# Designing a minibinder for a hydrolase-like protein

The target is an L-2-amino-thiazoline-4-carboxylic acid hydrolase-like protein from Actinomycetes, possibly a single domain of it.

Target sequence: MEVYRLWWLHDARWYQGVAARYGQDVANEINAEAMRFVATRVGKQVARAHGEPVTDAATLAKLYERCADIMFPNELRDGGVTALDDELLELTMRQNFAVVMVRMAGSLDGYQCPCTEIHAGWSDGLGVTLTENRATGCLRHGDPECRLLMRIAERRG

The site is mostly helical, and the 64-residue binder meets it with two helices of its own.

Starting binder: MIKEIMDVMNEFADEAKSKLSQEERMDMVDYFAYAMDRAISSGSDETVEEILDELREVLEKLRS

Predicted structure:
Amino acid sequence: MEVYRLWWLHDARWYQGVAARYGQDVANEINAEAMRFVATRVGKQVARAHGEPVTDAATLAKLYERCADIMFPNELRDGGVTALDDELLELTMRQNFAVVMVRMAGSLDGYQCPCTEIHAGWSDGLGVTLTENRATGCLRHGDPECRLLMRIAERRG
Amino acid sequence: MIKEIMDVMNEFADEAKSKLSQEERMDMVDYFAYAMDRAISSGSDETVEEILDELREVLEKLRS
């Protein structure tokens, strides 16, 4: 649906407006906070549809894909989420339209991707605590893909 | 073909870094965003190819 693609255009212009007036550090902080909020709402929606607690990485990976499908057009992404073991997920993305747009705007050097905040938001909404949530590769730095690792907290009861 | 559009955008961004003002770059951000929206919304490979050809011409004009 093209409505959220128009939202994307709005967010890009809004980011640039804040960055031009208050600097990229402020723009990045606001963007990350906003994306965290939206991602949490999406995670809650997916959790309600799933209908049971999420306790393993394979299930979480599948639900991350559903969250991504709600928030981002599939056509603008090239990657996926894979469980590496019972506790660990990897998200890879060979295309990231936000990075392309920020590069085009000339703001790439100071841009901070909100990816870890998005994943934290999804997990919060899904009721999952992460003990690891970090980027291990980045298109912004010339890597062939973004790579992110997320680890589910141990279930000790 | 969406990947090819992003490839053109990345190439354009590299050329624009030394050739366009900030205002001109933001105009091109808007232009490419609308082109991508048209490509995704069209549902037609023919239309996407036409859009891609248009974008390649814009890139070549910047390079020249």

Binder helix 1 runs past the target's E75, L76, Q95, F97, V100, R103 and M104. Helix 2 reaches from the target's A105 across M101 to R13 and R5. Structures and outcomes here are all computed, and no binding has been measured. Each step mutates the binder and is compared with the baseline, the best design up to that point.

## Near the target's R103 and N-terminus

Step 1, A13L, is predicted to be damaging. The alanine in helix 1 sits against the target's R103 and M104, and with leucine there the binder no longer has a reliable modelled placement. The likely reason is that the two surfaces approach too closely for a larger side chain.

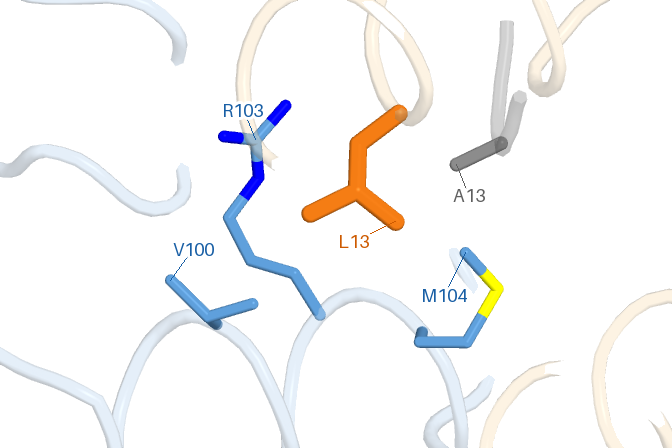
A13L beside the target's V100, R103 and M104, with the old side chain gray, the new one orange and target residues blue. Each close-up shows one of several predicted models, with close polar atoms joined by dashes; the discussion ignores those that don't recur across predictions.

In step 2, D37L gives a better predicted binder and becomes the baseline. The aspartate in helix 2 forms a salt bridge with the target's R5, whereas leucine lies against M1, Y4, R5 and W8. A nonpolar side chain plausibly suits these aromatic rings and the aliphatic stem of the arginine. The target's R5 still has a charged partner, because binder D30 switches to it from R13. Binder R25 also gains hydrogen bonds to the target backbone at R103 and M104.

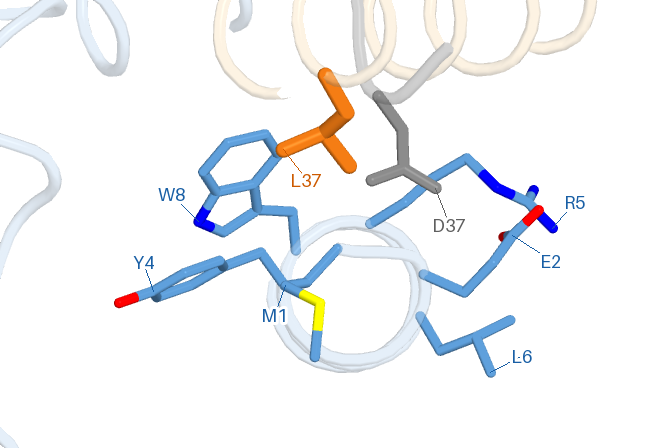
D37L with the target's M1, Y4, R5 and W8.

M9F+N10D, step 3, is expected to hurt badly. In helix 1, M9 rests on the target's F97, V100 and M104, and N10 on V100 and R103. The double mutant has no dependable pose. A rigid ring may not fit where methionine does, or a new charge may be too buried, but the two effects cannot be separated.

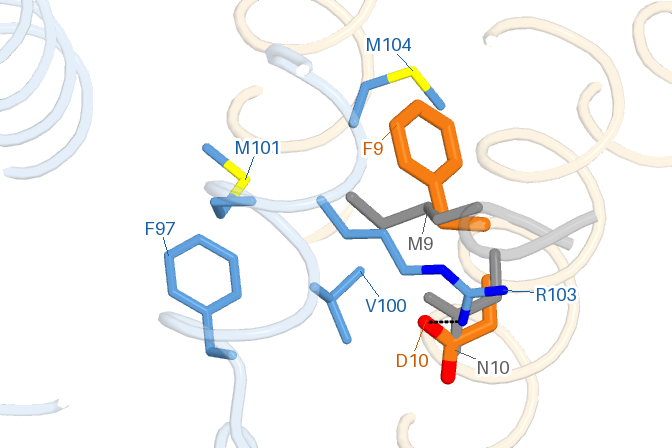
M9F+N10D facing the target's F97, V100, R103 and M104.

## The Q95 edge and the middle of helix 2

Step 4 makes K3L, a poorer predicted binder. Near the start of helix 1, lysine touches the target's Q95, and leucine touches both Q95 and D78. Binder D7 gains a hydrogen bond to Q95, while R25 loses its bonds to the target backbone. This polar edge probably offers leucine little, despite the added contact.

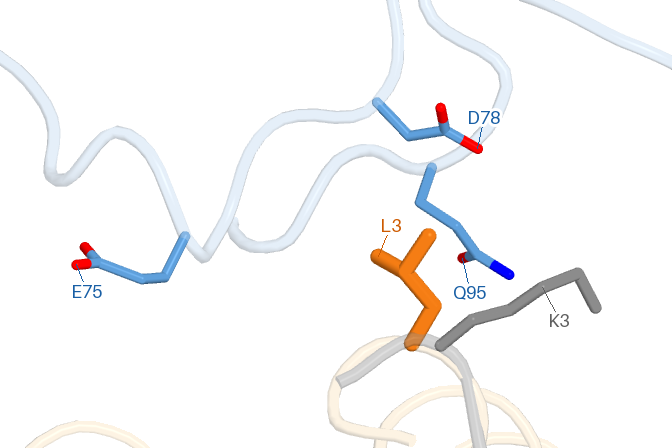
K3L near the target's E75, D78 and Q95.

D30W, in step 5, is also predicted to be damaging. Tryptophan keeps the aspartate's contact with the target's L9 but cannot form its salt bridge to R5. The large ring finds no new partner, so the mutation appears to give up a charge pair for little return.

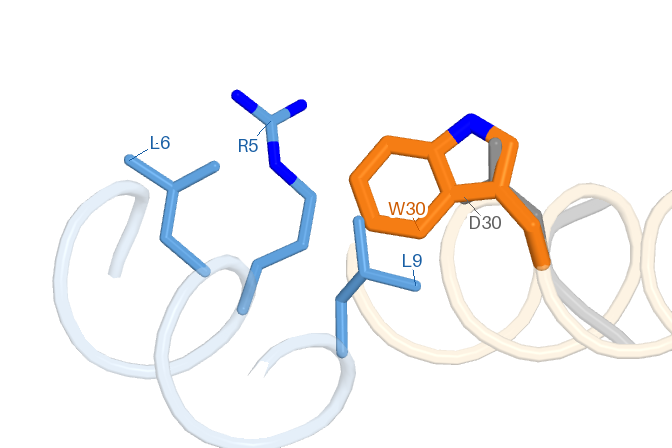
D30W with the target's R5, L6 and L9.

With F32Y in step 6, the design is a poorer predicted binder. Either ring leans from helix 2 onto the target's M104, and binder A33 and I40 even gain contacts. The contacts do not explain the loss, although a hydroxyl with no partner may be costly in nonpolar surroundings.

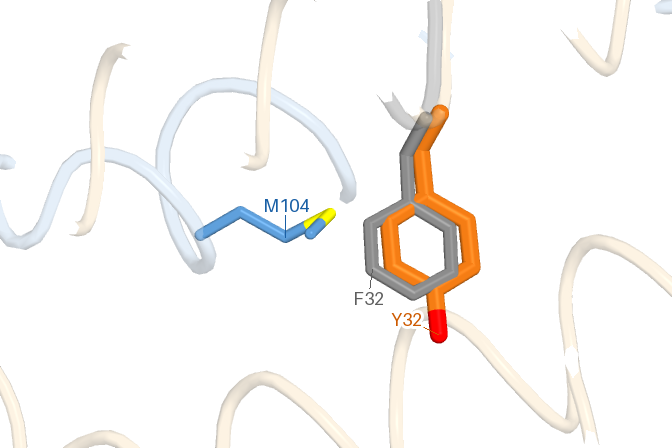
F32Y against the target's M104.

Step 7, K3P, is expected to hurt. Proline still touches the target's Q95, but binder R25 loses its hydrogen bond to the backbone of R103. Both replacements at position 3 remove a flexible, charged side chain from a polar neighbourhood, which may be their shared drawback.

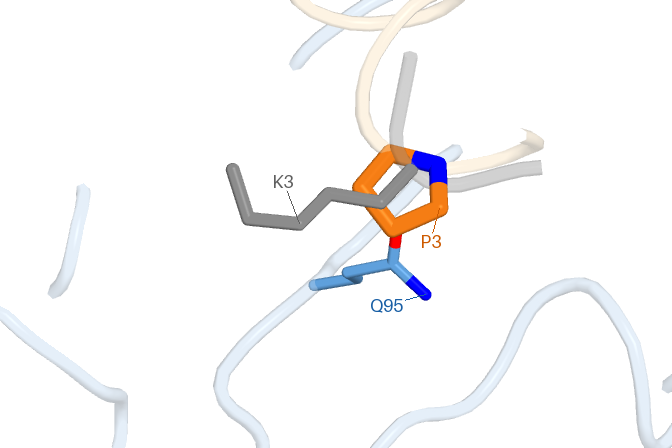
K3P beside the target's Q95.

The pair D30Y+F32Y, step 8, is predicted to be damaging. Y30 reaches the target's L6 and L9 but forfeits the salt bridge to R5. Y32 stays on the target's M104, and binder L37 slips off Y4. Since F32Y is unfavorable alone, the share due to D30Y is uncertain.

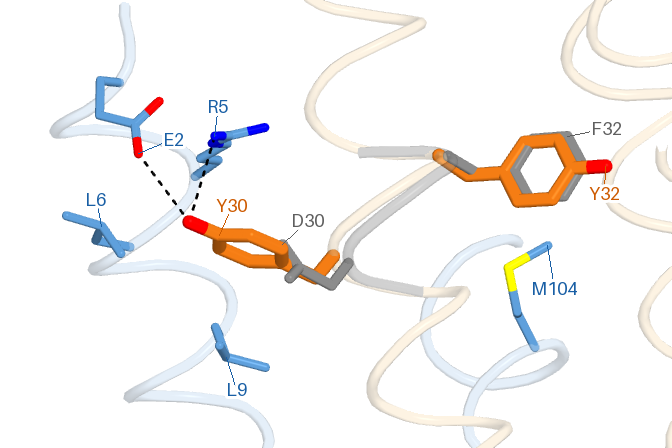
D30Y+F32Y with the target's R5, L6, L9 and M104.

## The central face and its rim

Step 9 combines A13L+L37E and yields a far poorer predicted binder. A13 ordinarily meets the target's R103 and M104, and L37 covers the patch around Y4 and W8, but this variant cannot be placed with any certainty. Glutamate would return a charge to a spot where leucine outperforms aspartate. However, A13L already disrupts the pose alone, so the effect of L37E is not isolated.

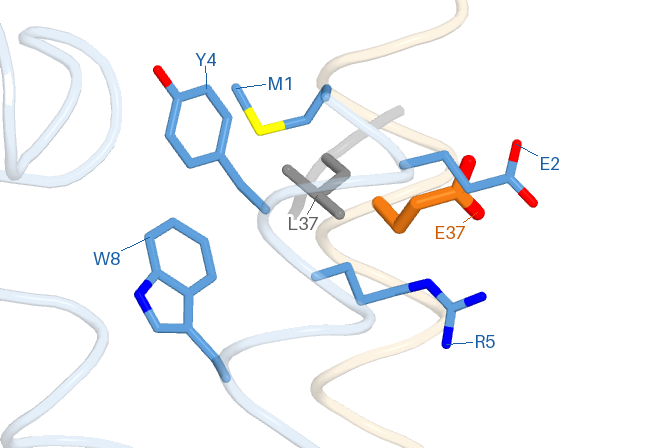
L37E with the target's M1, Y4, R5 and W8.

M6L+A33E is expected to hurt in step 10. In helix 1, leucine retains the methionine's contacts with the target's Q95, F97 and V100 but loses L76. In helix 2, A33 only grazes the target, while glutamate presses against L9, F97 and M101. Binder D30 moves its salt bridge from R5 back to R13. The shorter reach at position 6 and the charge among nonpolar residues at position 33 are both plausible causes.

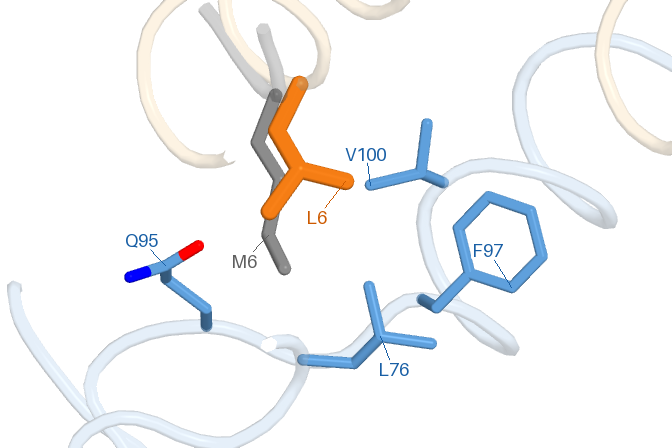
M6L with the target's L76, Q95, F97 and V100.

In step 11, S41W is predicted to be tolerated, with no clear gain, and the baseline stands. Serine just brushes the target's M1, and tryptophan makes fuller contact with it. Covering this terminal residue, which may be mobile, seems to add little.

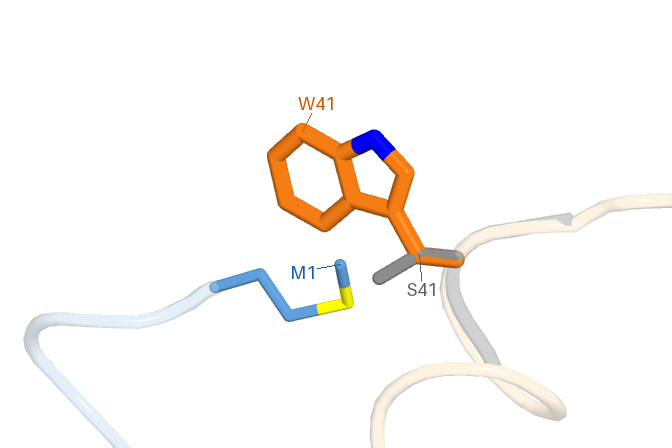
S41W next to the target's M1.

A33L, step 12, is predicted to be advantageous and joins D37L in the baseline. Alanine only skims the target's R5, W8, F97 and M101, whereas leucine settles against R5, W8, L9 and M101. It appears to fill a largely nonpolar gap between two target helices. Binder R25 and M28 now rest on the target's M104, and M9 leaves it. R25 also loses its hydrogen bonds to the target backbone, so a design can improve without them.

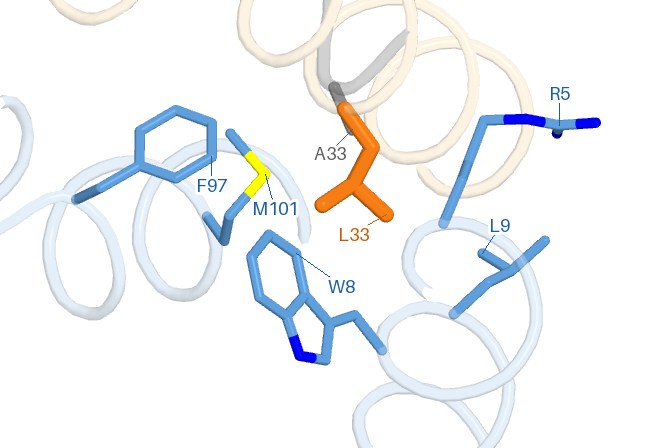
A33L among the target's R5, W8, L9, F97 and M101.

## Helix 2 beside the target's M104 and M1

Step 13, M28L, produces a poorer predicted binder. Both side chains touch the target's M104, and no other contact changes, so the cause is not evident. The longer, unbranched methionine may simply adapt better to this surface.

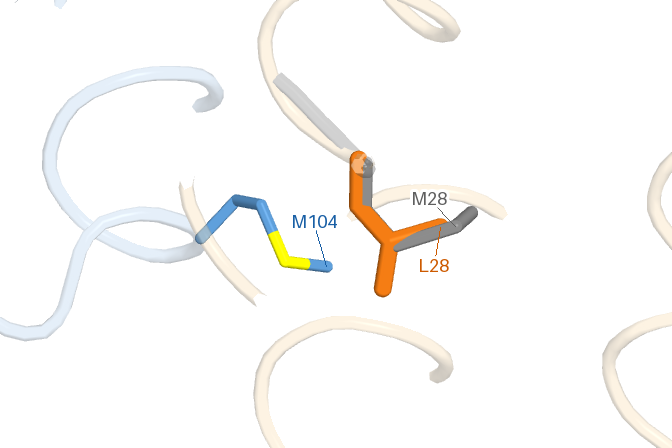
M28L against the target's M104.

R25K+L33I is expected to help in step 14, and both mutations are carried forward. Lysine lies on the target's M104 and A105 as arginine does, and isoleucine keeps the leucine's contacts with R5, W8, L9 and M101. Binder V29 gains contact with the target's M101, while N10 loses its contact with V100 and its hydrogen bond to R103. These conservative changes may refine the fit, but the contacts do not show which is responsible.

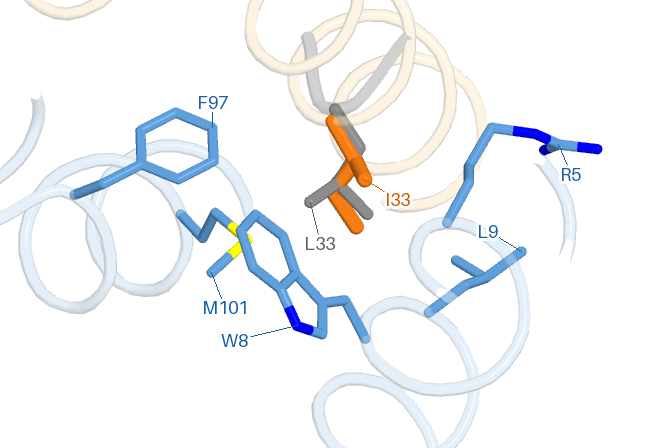
L33I among the target's R5, W8, L9, F97 and M101.

For step 15, F32L, the predicted effect is damaging. In this baseline, phenylalanine spans the target's V100 and M104, and leucine reaches only M104. Taken with F32Y, this suggests that the position needs the breadth of a ring without a polar tip.

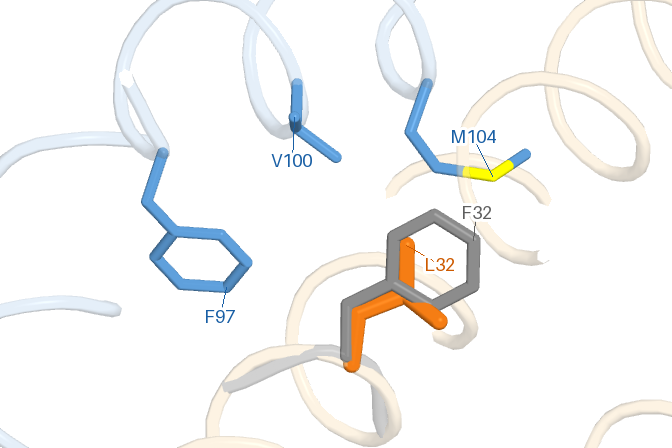
F32L near the target's F97, V100 and M104.

R38Y, step 16, is predicted to be tolerated and leaves the baseline unchanged. Neither arginine nor tyrosine makes lasting contact with the target from this position in helix 2, which probably explains the indifference.

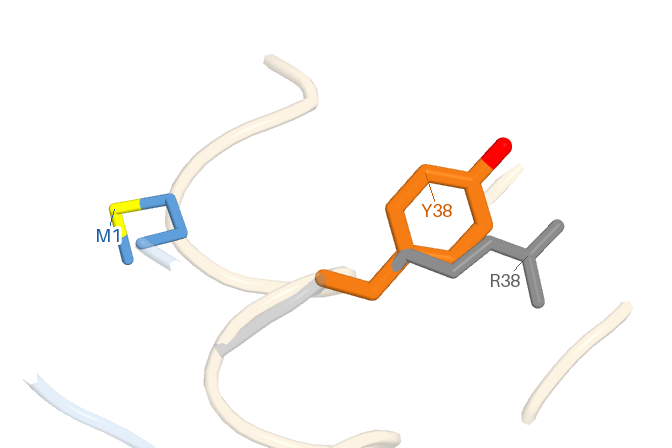
R38Y and the target's M1.

Step 17, K3L+K25R, is expected to hurt severely. Binder K3 has a backbone hydrogen bond to the target's Q95, which gives way to leucine packing against D78 and Q95. R25 touches the target's M104 and A105 just as lysine does. Binder D7 and N10 gain hydrogen bonds, and M26 trades the target's A12 for A105. The loss is larger than for K3L alone, hinting that K25 matters, but the baselines differ and the contacts do not account for its size.

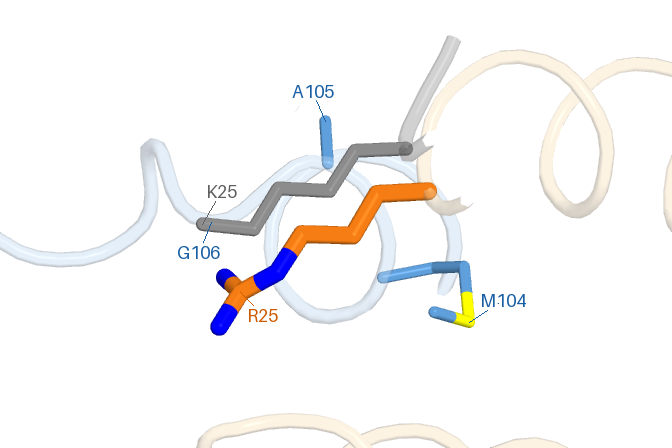
K25R with the target's M104, A105 and G106.

In step 18, R38V is predicted to be tolerated without improving on the baseline. Arginine has no persistent target partner, and valine only glances off the target's M1. As with tyrosine, the side chain seems too peripheral to matter.

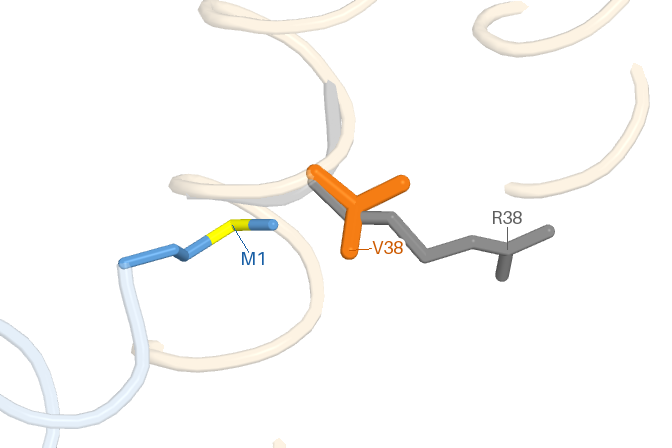
R38V and the target's M1.

## What this target wants from a binder

The best design comes from step 14 and differs from the start by R25K+A33I+D37L. It is a far better predicted binder than the starting design, and its interface is modelled with confidence.

Final binder: MIKEIMDVMNEFADEAKSKLSQEEKMDMVDYFIYAMLRAISSGSDETVEEILDELREVLEKLRS

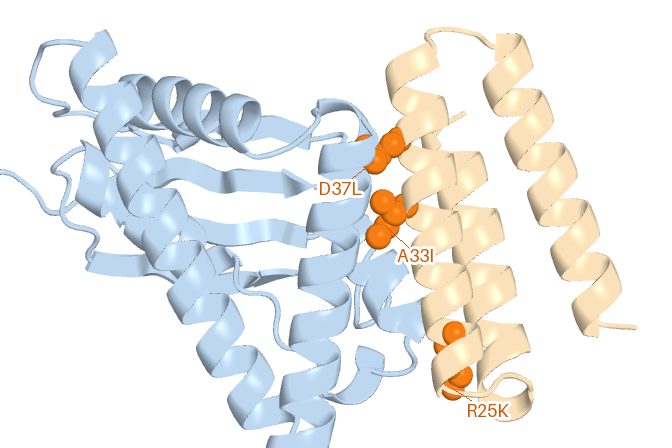
The final complex, with the target pale blue, the binder pale orange and the side chains that differ from the start as orange spheres.

The predictions favor branched nonpolar side chains on helix 2, facing the target's first helix. Leucine at binder position 37 covers the target's M1, Y4, R5 and W8, and isoleucine or leucine at 33 fills the space beside W8, L9 and M101. They also favor aspartate at 30, which pairs with the target's R5.

Around the target's M104, the preferred binder residues are a small alanine at 13, methionine at 28 and phenylalanine at 32. Lysine at 25 belongs to the best design, though its own contribution is unresolved. Binder M6, M9 and M36 contact the target's F97, N10 touches R103, and D14 forms a salt bridge with R103, but none of these is tested alone. At the polar Q95 edge, lysine is favored at binder position 3.

The predictions argue against leucine at 13, aromatic replacements for D30, tyrosine or leucine at 32, leucine at 28, and leucine or proline at 3. Acidic residues at 33 and 37 look unpromising, although the evidence at 33 comes only from a double mutant. Positions 38 and 41 accept the substitutions tried but offer no predicted gain.